# Designing a minibinder against a helical site on a sigma-70 region 4 protein

An arginine stands out on this target's helical surface, flanked by leucines and close to a row of acidic side chains. The target is an RNA polymerase sigma-70 region 4 domain-containing protein from Bacillales, and its partner is a 67-residue minibinder. Every structure and outcome described here comes from computation, with no binding measured in the laboratory.

Target sequence: MNAKEYLSQAFSLDQLINCKLEQVAVLRNHALKVTSVIQSDPVQGSKQRSPMENTLVKLMNLEQEIDADIDRLVALKQELKEFVAEIENPSHKLVLELRYLGGSTWEEVAALMGYDLRWIYRLHSKALKEANQLLERK

Starting binder sequence: SEIEKIIKRLSDPIVRLAAFILFRDYQNSARHAKKLGNESNLGHVYLKRAEESFEELIELLEKAFSQ

Structure prediction before any mutation:
């Protein structure tokens, strides 16, 4: 696994958590909608008990997955932070911190460091070369 | 917690279930935001969801007890 793939692991896990969060929102809103129907029409409400129980089980399971994934993300970010802290070149360290730990867009990185995008892309390429050398020593 | 005690006072089991769903969503979202921290975009998403769920919960409780 090269340094770019290694440093990018947090992006993938972050996106997975976002997808699960959207699923939780859908299930939660569905469950609340069903409770509103039950309140306003008791006869229709009796038909909703089994689908409601299924929705709540899915919610519970999905929240357990999210709890585990967030713990993994926090641990992964700490590992990546410690790895980037070993980068010797200060400019290389900063660009990797801003991009991979801070989640900044390339435009934001450029603005924060005071360089144009072309210069930032060159700096990032050099930073990845140093990071690959560090990763190979581990 | 004080909110759990208030929820348990609701006489309608369906309203109580809705309140519980909102409260659990608030608690889970707030916990996730705390773990992820202030500098995380995902942390901000969870913080906003916690605020929304809490507001919905308060609105539901006010409606239920003002009847």
């Amino acid at each position: 696994m090269n340094a770019k793939e290694y440093l990018s692991q947090a992006f993938s896990l972050d996106q997975l958590i976002n997808c699960k969060l959207e699923q939780v929102a859908v299930l939660r809103n569905h469950a609340l909608k069903v409770t509103s129907v039950i309140q306003s029409d008791p006869v229709q409400g009796s038909k909703q008990r089994s689908p409601m129980e299924n929705t709540l089980v899915k919610l519970m399971n999905l929240e357990q997955e999210i709890d585990a994934d967030i713990d993994r993300l926090v641990a992964l970010k700490q590992e990546l932070k410690e790895f980037v802290a070993e980068i010797e070149n200060p400019s290389h360290k900063l660009v990797l911190e801003l991009r991979y730990l801070g989640g900044s867009t390339w435009e934001e990185v450029a603005a924060l460091m005071g360089y144009d995008l072309r210069w930032i892309y060159r700096l990032h390429s050099k930073a990845l070369k140093e990071a690959n050398q560090l990763l190979e020593r581990k | 917690s004080e909110i759990e005690k208030i929820i348990k006072r609701l006489s309608d089991p369906i309203v109580r279930l809705a309140a519980f769903i909102l409260f659990r969503d608030y608690q889970n979202s707030a916990r996730h935001a705390k773990k992820l921290g202030n500098e995380s975009n995902l942390g901000h998403v969870y913080l906003k969801r916690a605020e929304e769920s809490f507001e919905e919960l308060i609105e539901l409780l006010e409606k239920a007890f003002s009847q």

At the start, binder helix 2 runs from target T35 and I38, past the hydrophobic patch of A31, L32 and L56, to the acidic row of E63, D67 and D71. Binder helix 3 covers target I17, L21 and I70. Both helices meet the arginine, target R28, through binder D25, S53 and E56. Each design mutates the running best binder and is compared with it, and mutations carry forward only when the design ranks higher.

## The hydrophobic patches and target R28

Design 1, V45Y, ranks lower than the starting sequence. On helix 3, tyrosine rests against target L21 just as valine does and finds no new partner. Binder I21, D25 and N28 lose packing against target L32, R28 and E63, respectively, which suggests that the bulky ring disturbs the seating of helix 2.

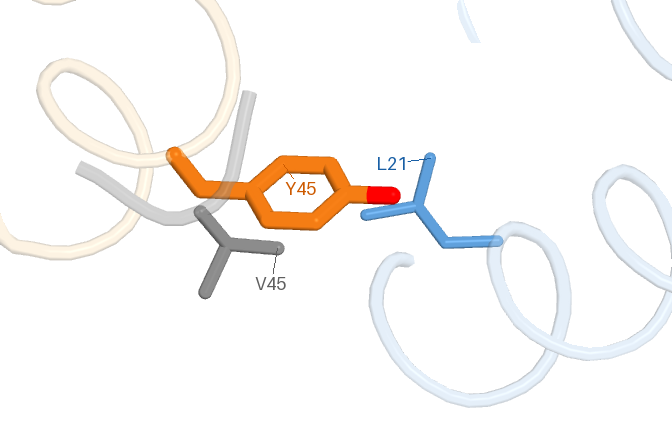
V45Y beside target L21, with the old side chain in gray, the new one in orange and the target in blue. Only one of the repeated predictions is pictured each time, with dashes for its possible hydrogen bonds; the discussion ignores those that don't recur across predictions.

Design 2 combines I21K with L42P, and the predicted loss is large. In the running best, binder I21 sits against target A31, L32 and L56, and binder L42 against target I17. The mutant cannot be placed reliably on the target. A charge in a hydrophobic patch and a proline in a helix are both plausible causes.

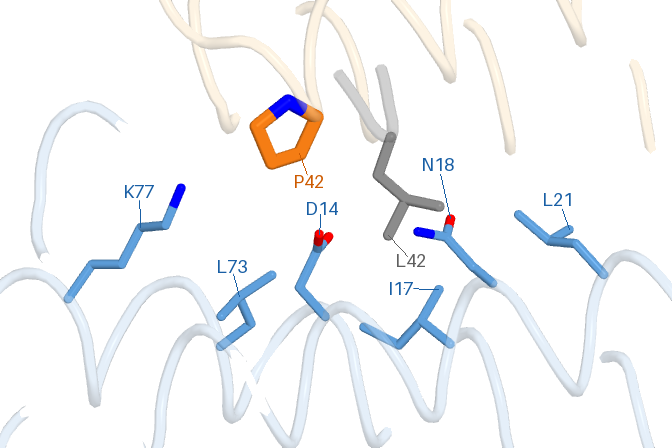
L42P with target D14, I17, N18, L21, L73 and K77.

D25L, in design 3, is predicted to bind worse. The binder's aspartate forms a salt bridge with target R28 while lying near the like charge of target E63. Leucine touches both and removes the repulsion, but gives up the bridge, which appears to be worth more.

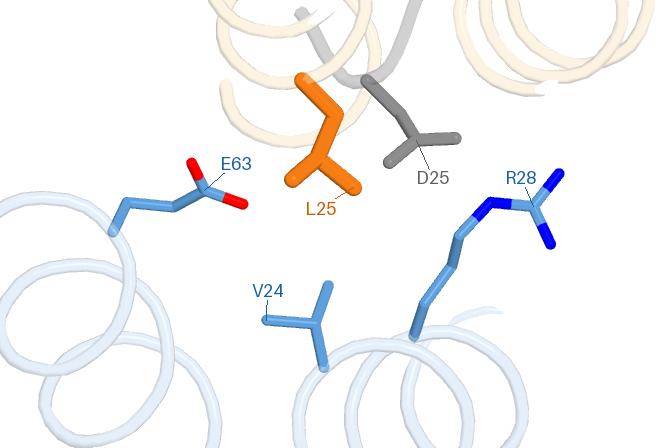
D25L among target V24, R28 and E63.

Design 4 pairs I21A with R31K, and the predicted effect is negative. Lysine preserves the salt bridge to target D67, whereas alanine withdraws from target A31 and L32 and only grazes L56. The vacated hydrophobic patch is the likelier cause, although neither mutation is tested alone.

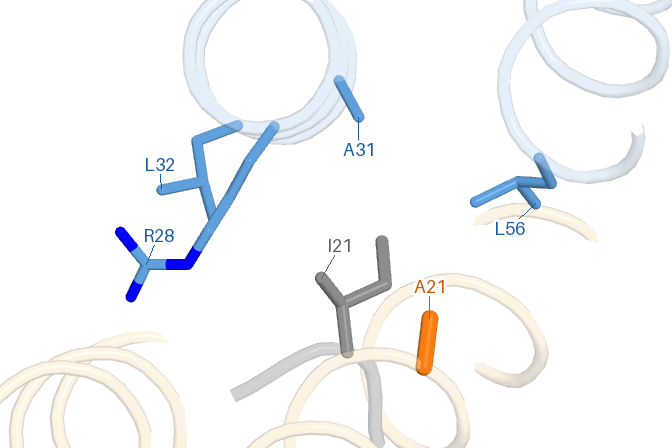
I21A with target R28, A31, L32 and L56.

## Helix 2 along the acidic row and target R28

Design 5 introduces N28Y and gives a predicted loss. Tyrosine lies against target E63, as asparagine does, while nearby binder H32 loses its hydrogen bond to that glutamate. The ring may therefore interfere with the histidine without adding a partner of its own.

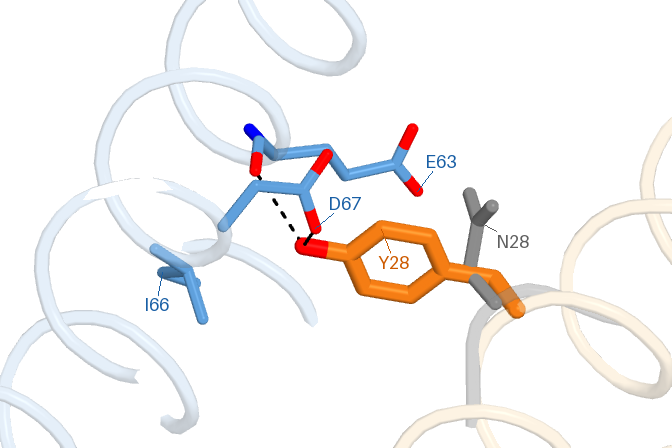
N28Y beside target E63, I66 and D67.

With L22N and S40E, design 6 ranks lower. Binder position 22 trades hydrophobic contact with target L32 for a hydrogen bond to target R28, and the loop glutamate gains a salt bridge to target K77. Hydrogen bonds from binder S53 to target R28 and from binder H32 to target E63 disappear. The new polar contacts seem not to repay these losses, though the two mutations cannot be separated.

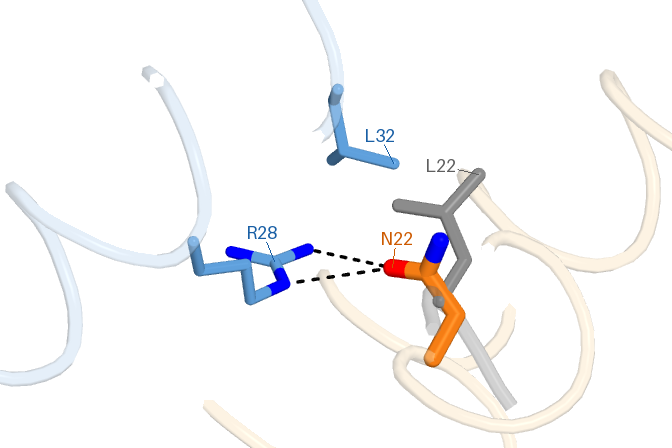
L22N with target R28 and L32.

Design 7, carrying I14G and H32N, is predicted to bind better and becomes the running best. Glycine gives up most of the contact with target T35 and I38. Asparagine keeps the histidine's hydrogen bond to target D67 and its contact with I70, but releases E63 and I66. Target E63 now takes a salt bridge from binder R24 and a hydrogen bond from binder N28. A smaller residue at 32 may let these neighbours engage, although this pair alone cannot assign the credit.

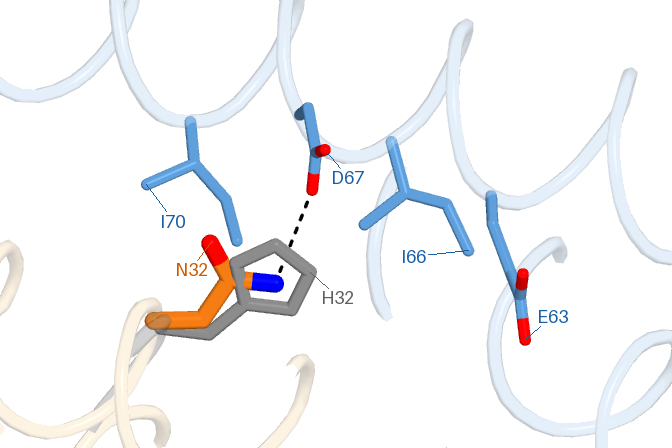
H32N facing target E63, I66, D67 and I70.

In design 8, D25R is predicted to be severely damaging. The salt bridge to target R28 gives way to a meeting of positive charges. New contacts form elsewhere, but binder L17 and A18 leave target T35, and binder V15 leaves target Q39. Together with D25L, this points to a preference for an acid opposite the target's arginine.

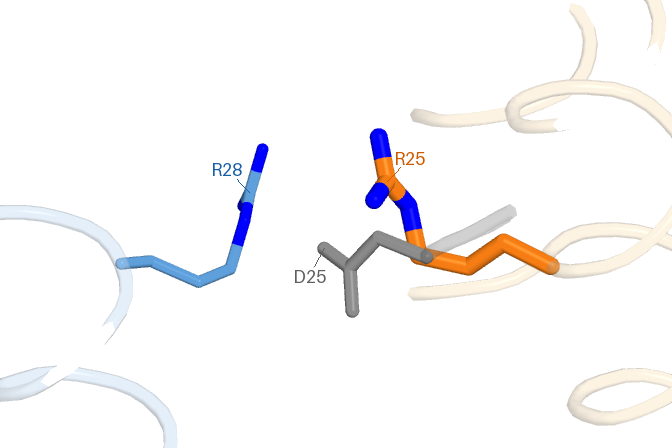
D25R next to target R28.

## The start of helix 2

A18N, in design 9, has a negative predicted effect. The binder's alanine fits against target T35, whereas asparagine contacts target L32 instead. Binder V15 also parts from target Q39, and binder S53 loses its hydrogen bond to target R28. A larger, polar side chain probably fits this close approach poorly.

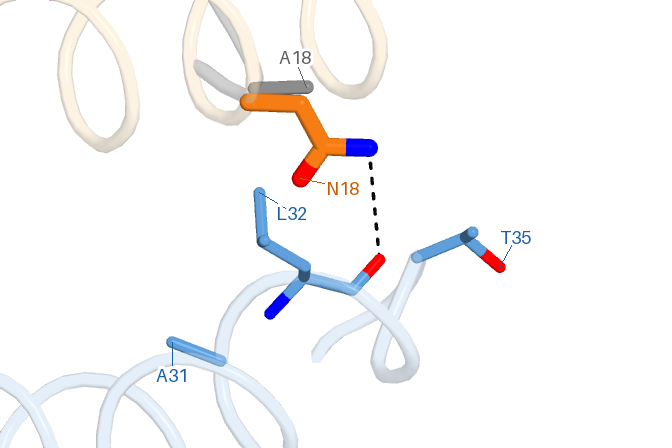
A18N with target A31, L32 and T35.

Design 10 makes the mutation V15T, which is predicted to be tolerated, leaving the running best unchanged. Threonine is close to valine in shape, and its hydroxyl turns a packing contact with target Q39 into a hydrogen bond. Either way of meeting the glutamine appears to serve about equally well.

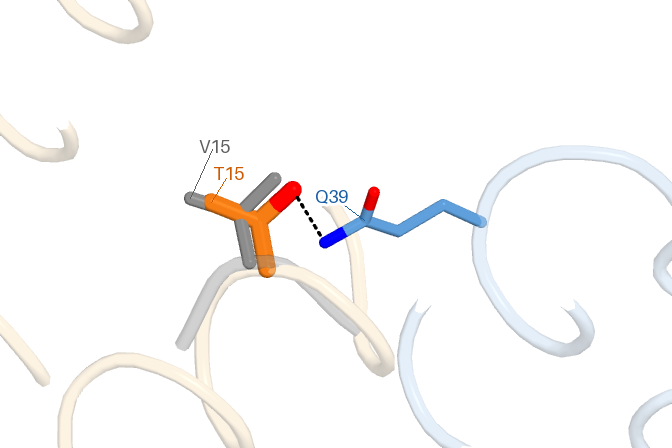
V15T beside target Q39.

## The acidic row and the interface margins

Design 11, N28F, yields a predicted gain and is carried forward. Asparagine's hydrogen bond to target E63 is replaced by a ring lying across target E63, I66 and D67. Acidic side chains have nonpolar stems, and covering these along with the isoleucine plausibly outweighs the lost hydrogen bonding, including that of binder S53 to target R28. The contrast with N28Y may reflect tyrosine's hydroxyl, or the histidine at binder position 32 in that design.

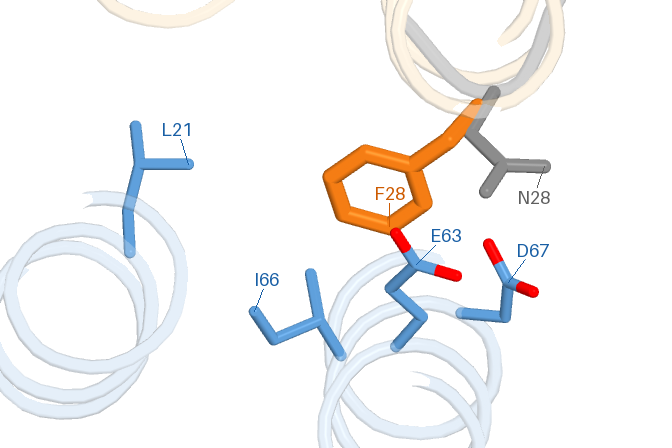
N28F with target L21, E63, I66 and D67.

With N41K, design 12 ranks about level with the running best and is not retained. This helix 3 asparagine has no consistent partner, and lysine only brushes target G103 and E108. No salt bridge forms, so the position is probably too peripheral to matter much.

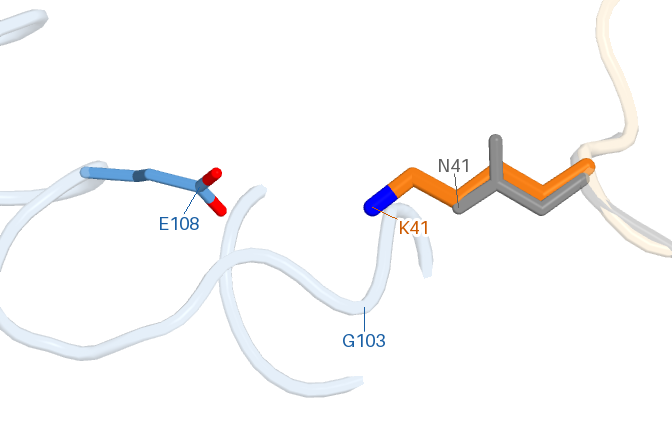
N41K near target G103 and E108.

Design 13 applies the reversion N32H and is predicted to bind far worse. Histidine keeps the hydrogen bond to target D67 and the contact with I70, but it also presses against D67, which binder F28 no longer covers. The two rings may compete for space, though the contact changes are modest for so large an effect. With F28 present, this isolates a preference for asparagine over histidine.

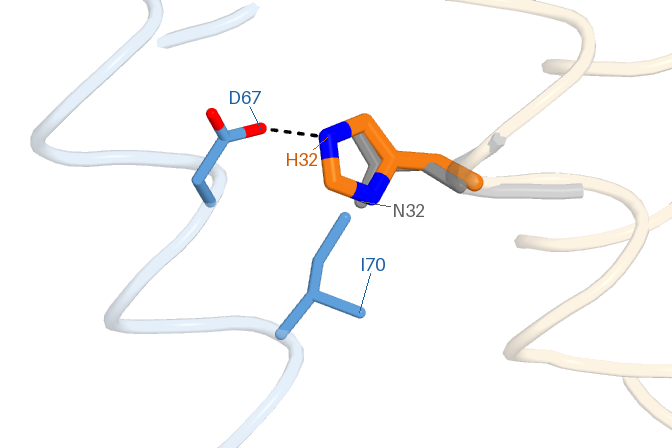
N32H facing target D67 and I70.

D25E and F28V together, in design 14, have a neutral predicted effect, and the running best stands. Glutamate maintains the salt bridge to target R28 and is no longer close to target E63. Valine makes only glancing contact with target E63 and D67. Relief of repulsion might offset the lost ring contacts, but each mutation could also be nearly neutral.

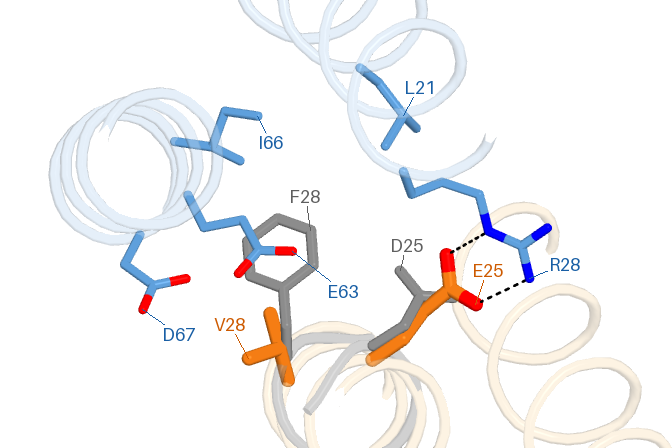
F28V and D25E with target L21, R28, E63, I66 and D67.

Design 15, with D12E and R31Y, ranks far lower. In the running best, binder D12 lies in a loop at the fringe of target Q39, and binder R31 forms a salt bridge with target D67. The mutant has no dependable modelled position on the target, so contacts cannot explain the result or apportion it.

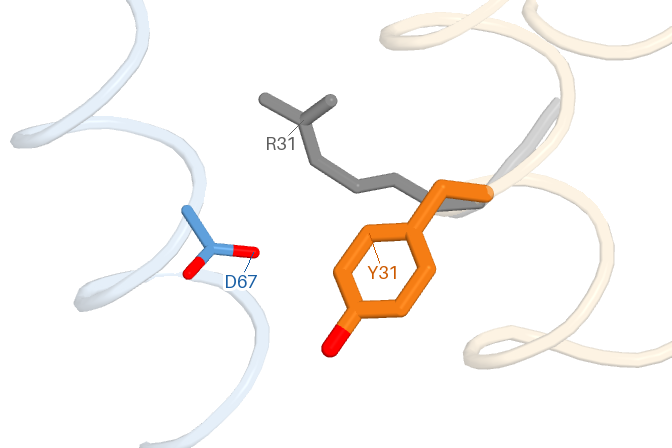
R31Y beside target D67.

Design 16 joins R31E to L42Q, for a large predicted loss. Glutamate puts a negative charge near target D67 in place of a salt bridge. Glutamine leaves target I17 and forms hydrogen bonds with target D14 and N18. Repulsion, the loss of hydrophobic contact, or both may be responsible.

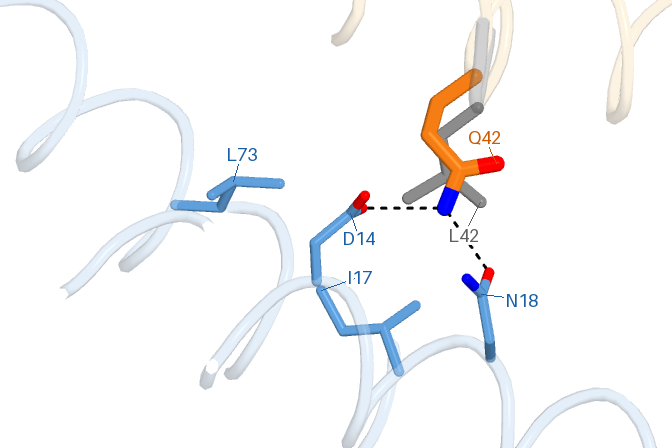
L42Q among target D14, I17, N18 and L73.

F28S, in design 17, is predicted to be damaging. Serine scarcely reaches target D67 and gives up the ring's contacts with target E63 and I66. Since valine is tolerated here alongside D25E, the missing feature may be nonpolar surface more than aromaticity itself.

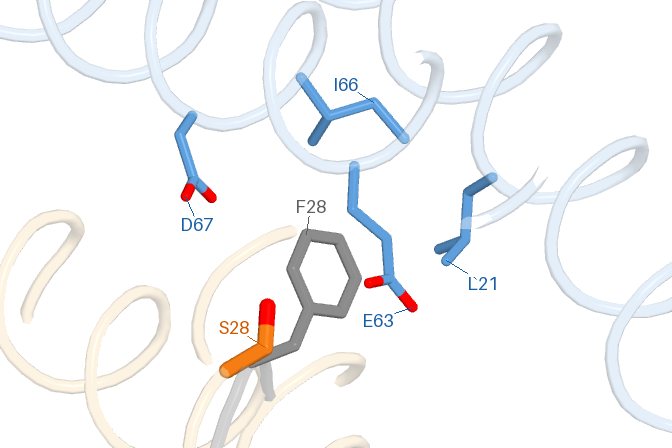
F28S with target L21, E63, I66 and D67.

## Around target L21 and D67

Design 18 combines V45I and Y46F, a pair predicted to be advantageous, and becomes the running best. Isoleucine only skims target N18 and L21, much as valine skims L21. Phenylalanine retains tyrosine's contacts with target L21 and I70 and adds I17 and I66. Binder F28 also reaches target L21, and binder S53 regains its hydrogen bond to target R28. Removing the hydroxyl plausibly lets the ring settle among the aliphatic residues, although its effect is not isolated from V45I.

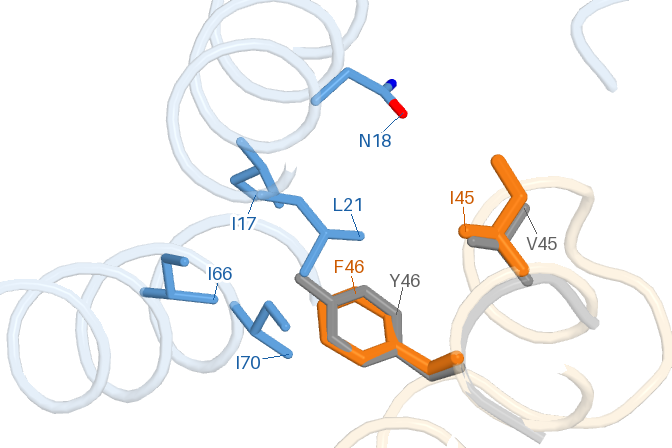
Y46F and V45I with target I17, N18, L21, I66 and I70.

Design 19, R31T, leaves the ranking essentially unchanged and is not kept. Threonine loses the salt bridge to target D67 and makes no lasting contact, while binder F28 slips off target L21. The bridge thus appears dispensable in this background, so its removal alone is unlikely to explain designs 15 and 16.

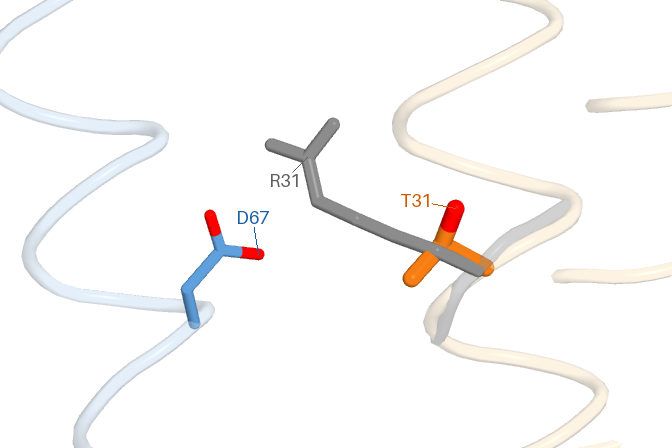
R31T near target D67.

## The complete interface

The overall best is design 18, which carries I14G, N28F, H32N, V45I and Y46F. It ranks far higher than the starting binder, and its interface is predicted with confidence.

Final binder sequence: SEIEKIIKRLSDPGVRLAAFILFRDYQFSARNAKKLGNESNLGHIFLKRAEESFEELIELLEKAFSQ

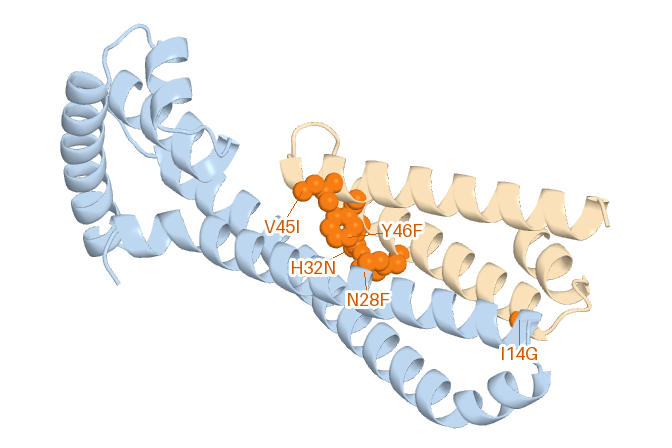
The whole final complex, with the target in pale blue, the binder in pale orange and side chains that differ from the start as orange spheres.

The predictions favor a binder that meets target R28 with acidic side chains and covers the flanking surfaces with nonpolar ones. Binder position 25 calls for an acid, supported in the model by S53 and E56, which are not varied. On one side, a small A18 and aliphatic I21 and L22 cover target A31, L32, T35 and L56. On the other, binder F28, L42 and F46 cover target I17, L21, I66 and I70, while a compact N32 makes a hydrogen bond to target D67. The evidence for binder positions 21, 22, 42 and 46 comes from paired mutations and is less certain.

The binder has some freedom at positions 15 and 31, which accept threonine, and at 41, which accepts lysine. The predictions disfavor leucine and especially arginine at 25, histidine at 32 beside F28, serine at 28, asparagine at 18 and tyrosine at 45. More tentatively, they argue against an acid facing target D67, proline in helix 3, and shrinking the binder's hydrophobic anchors or making them polar.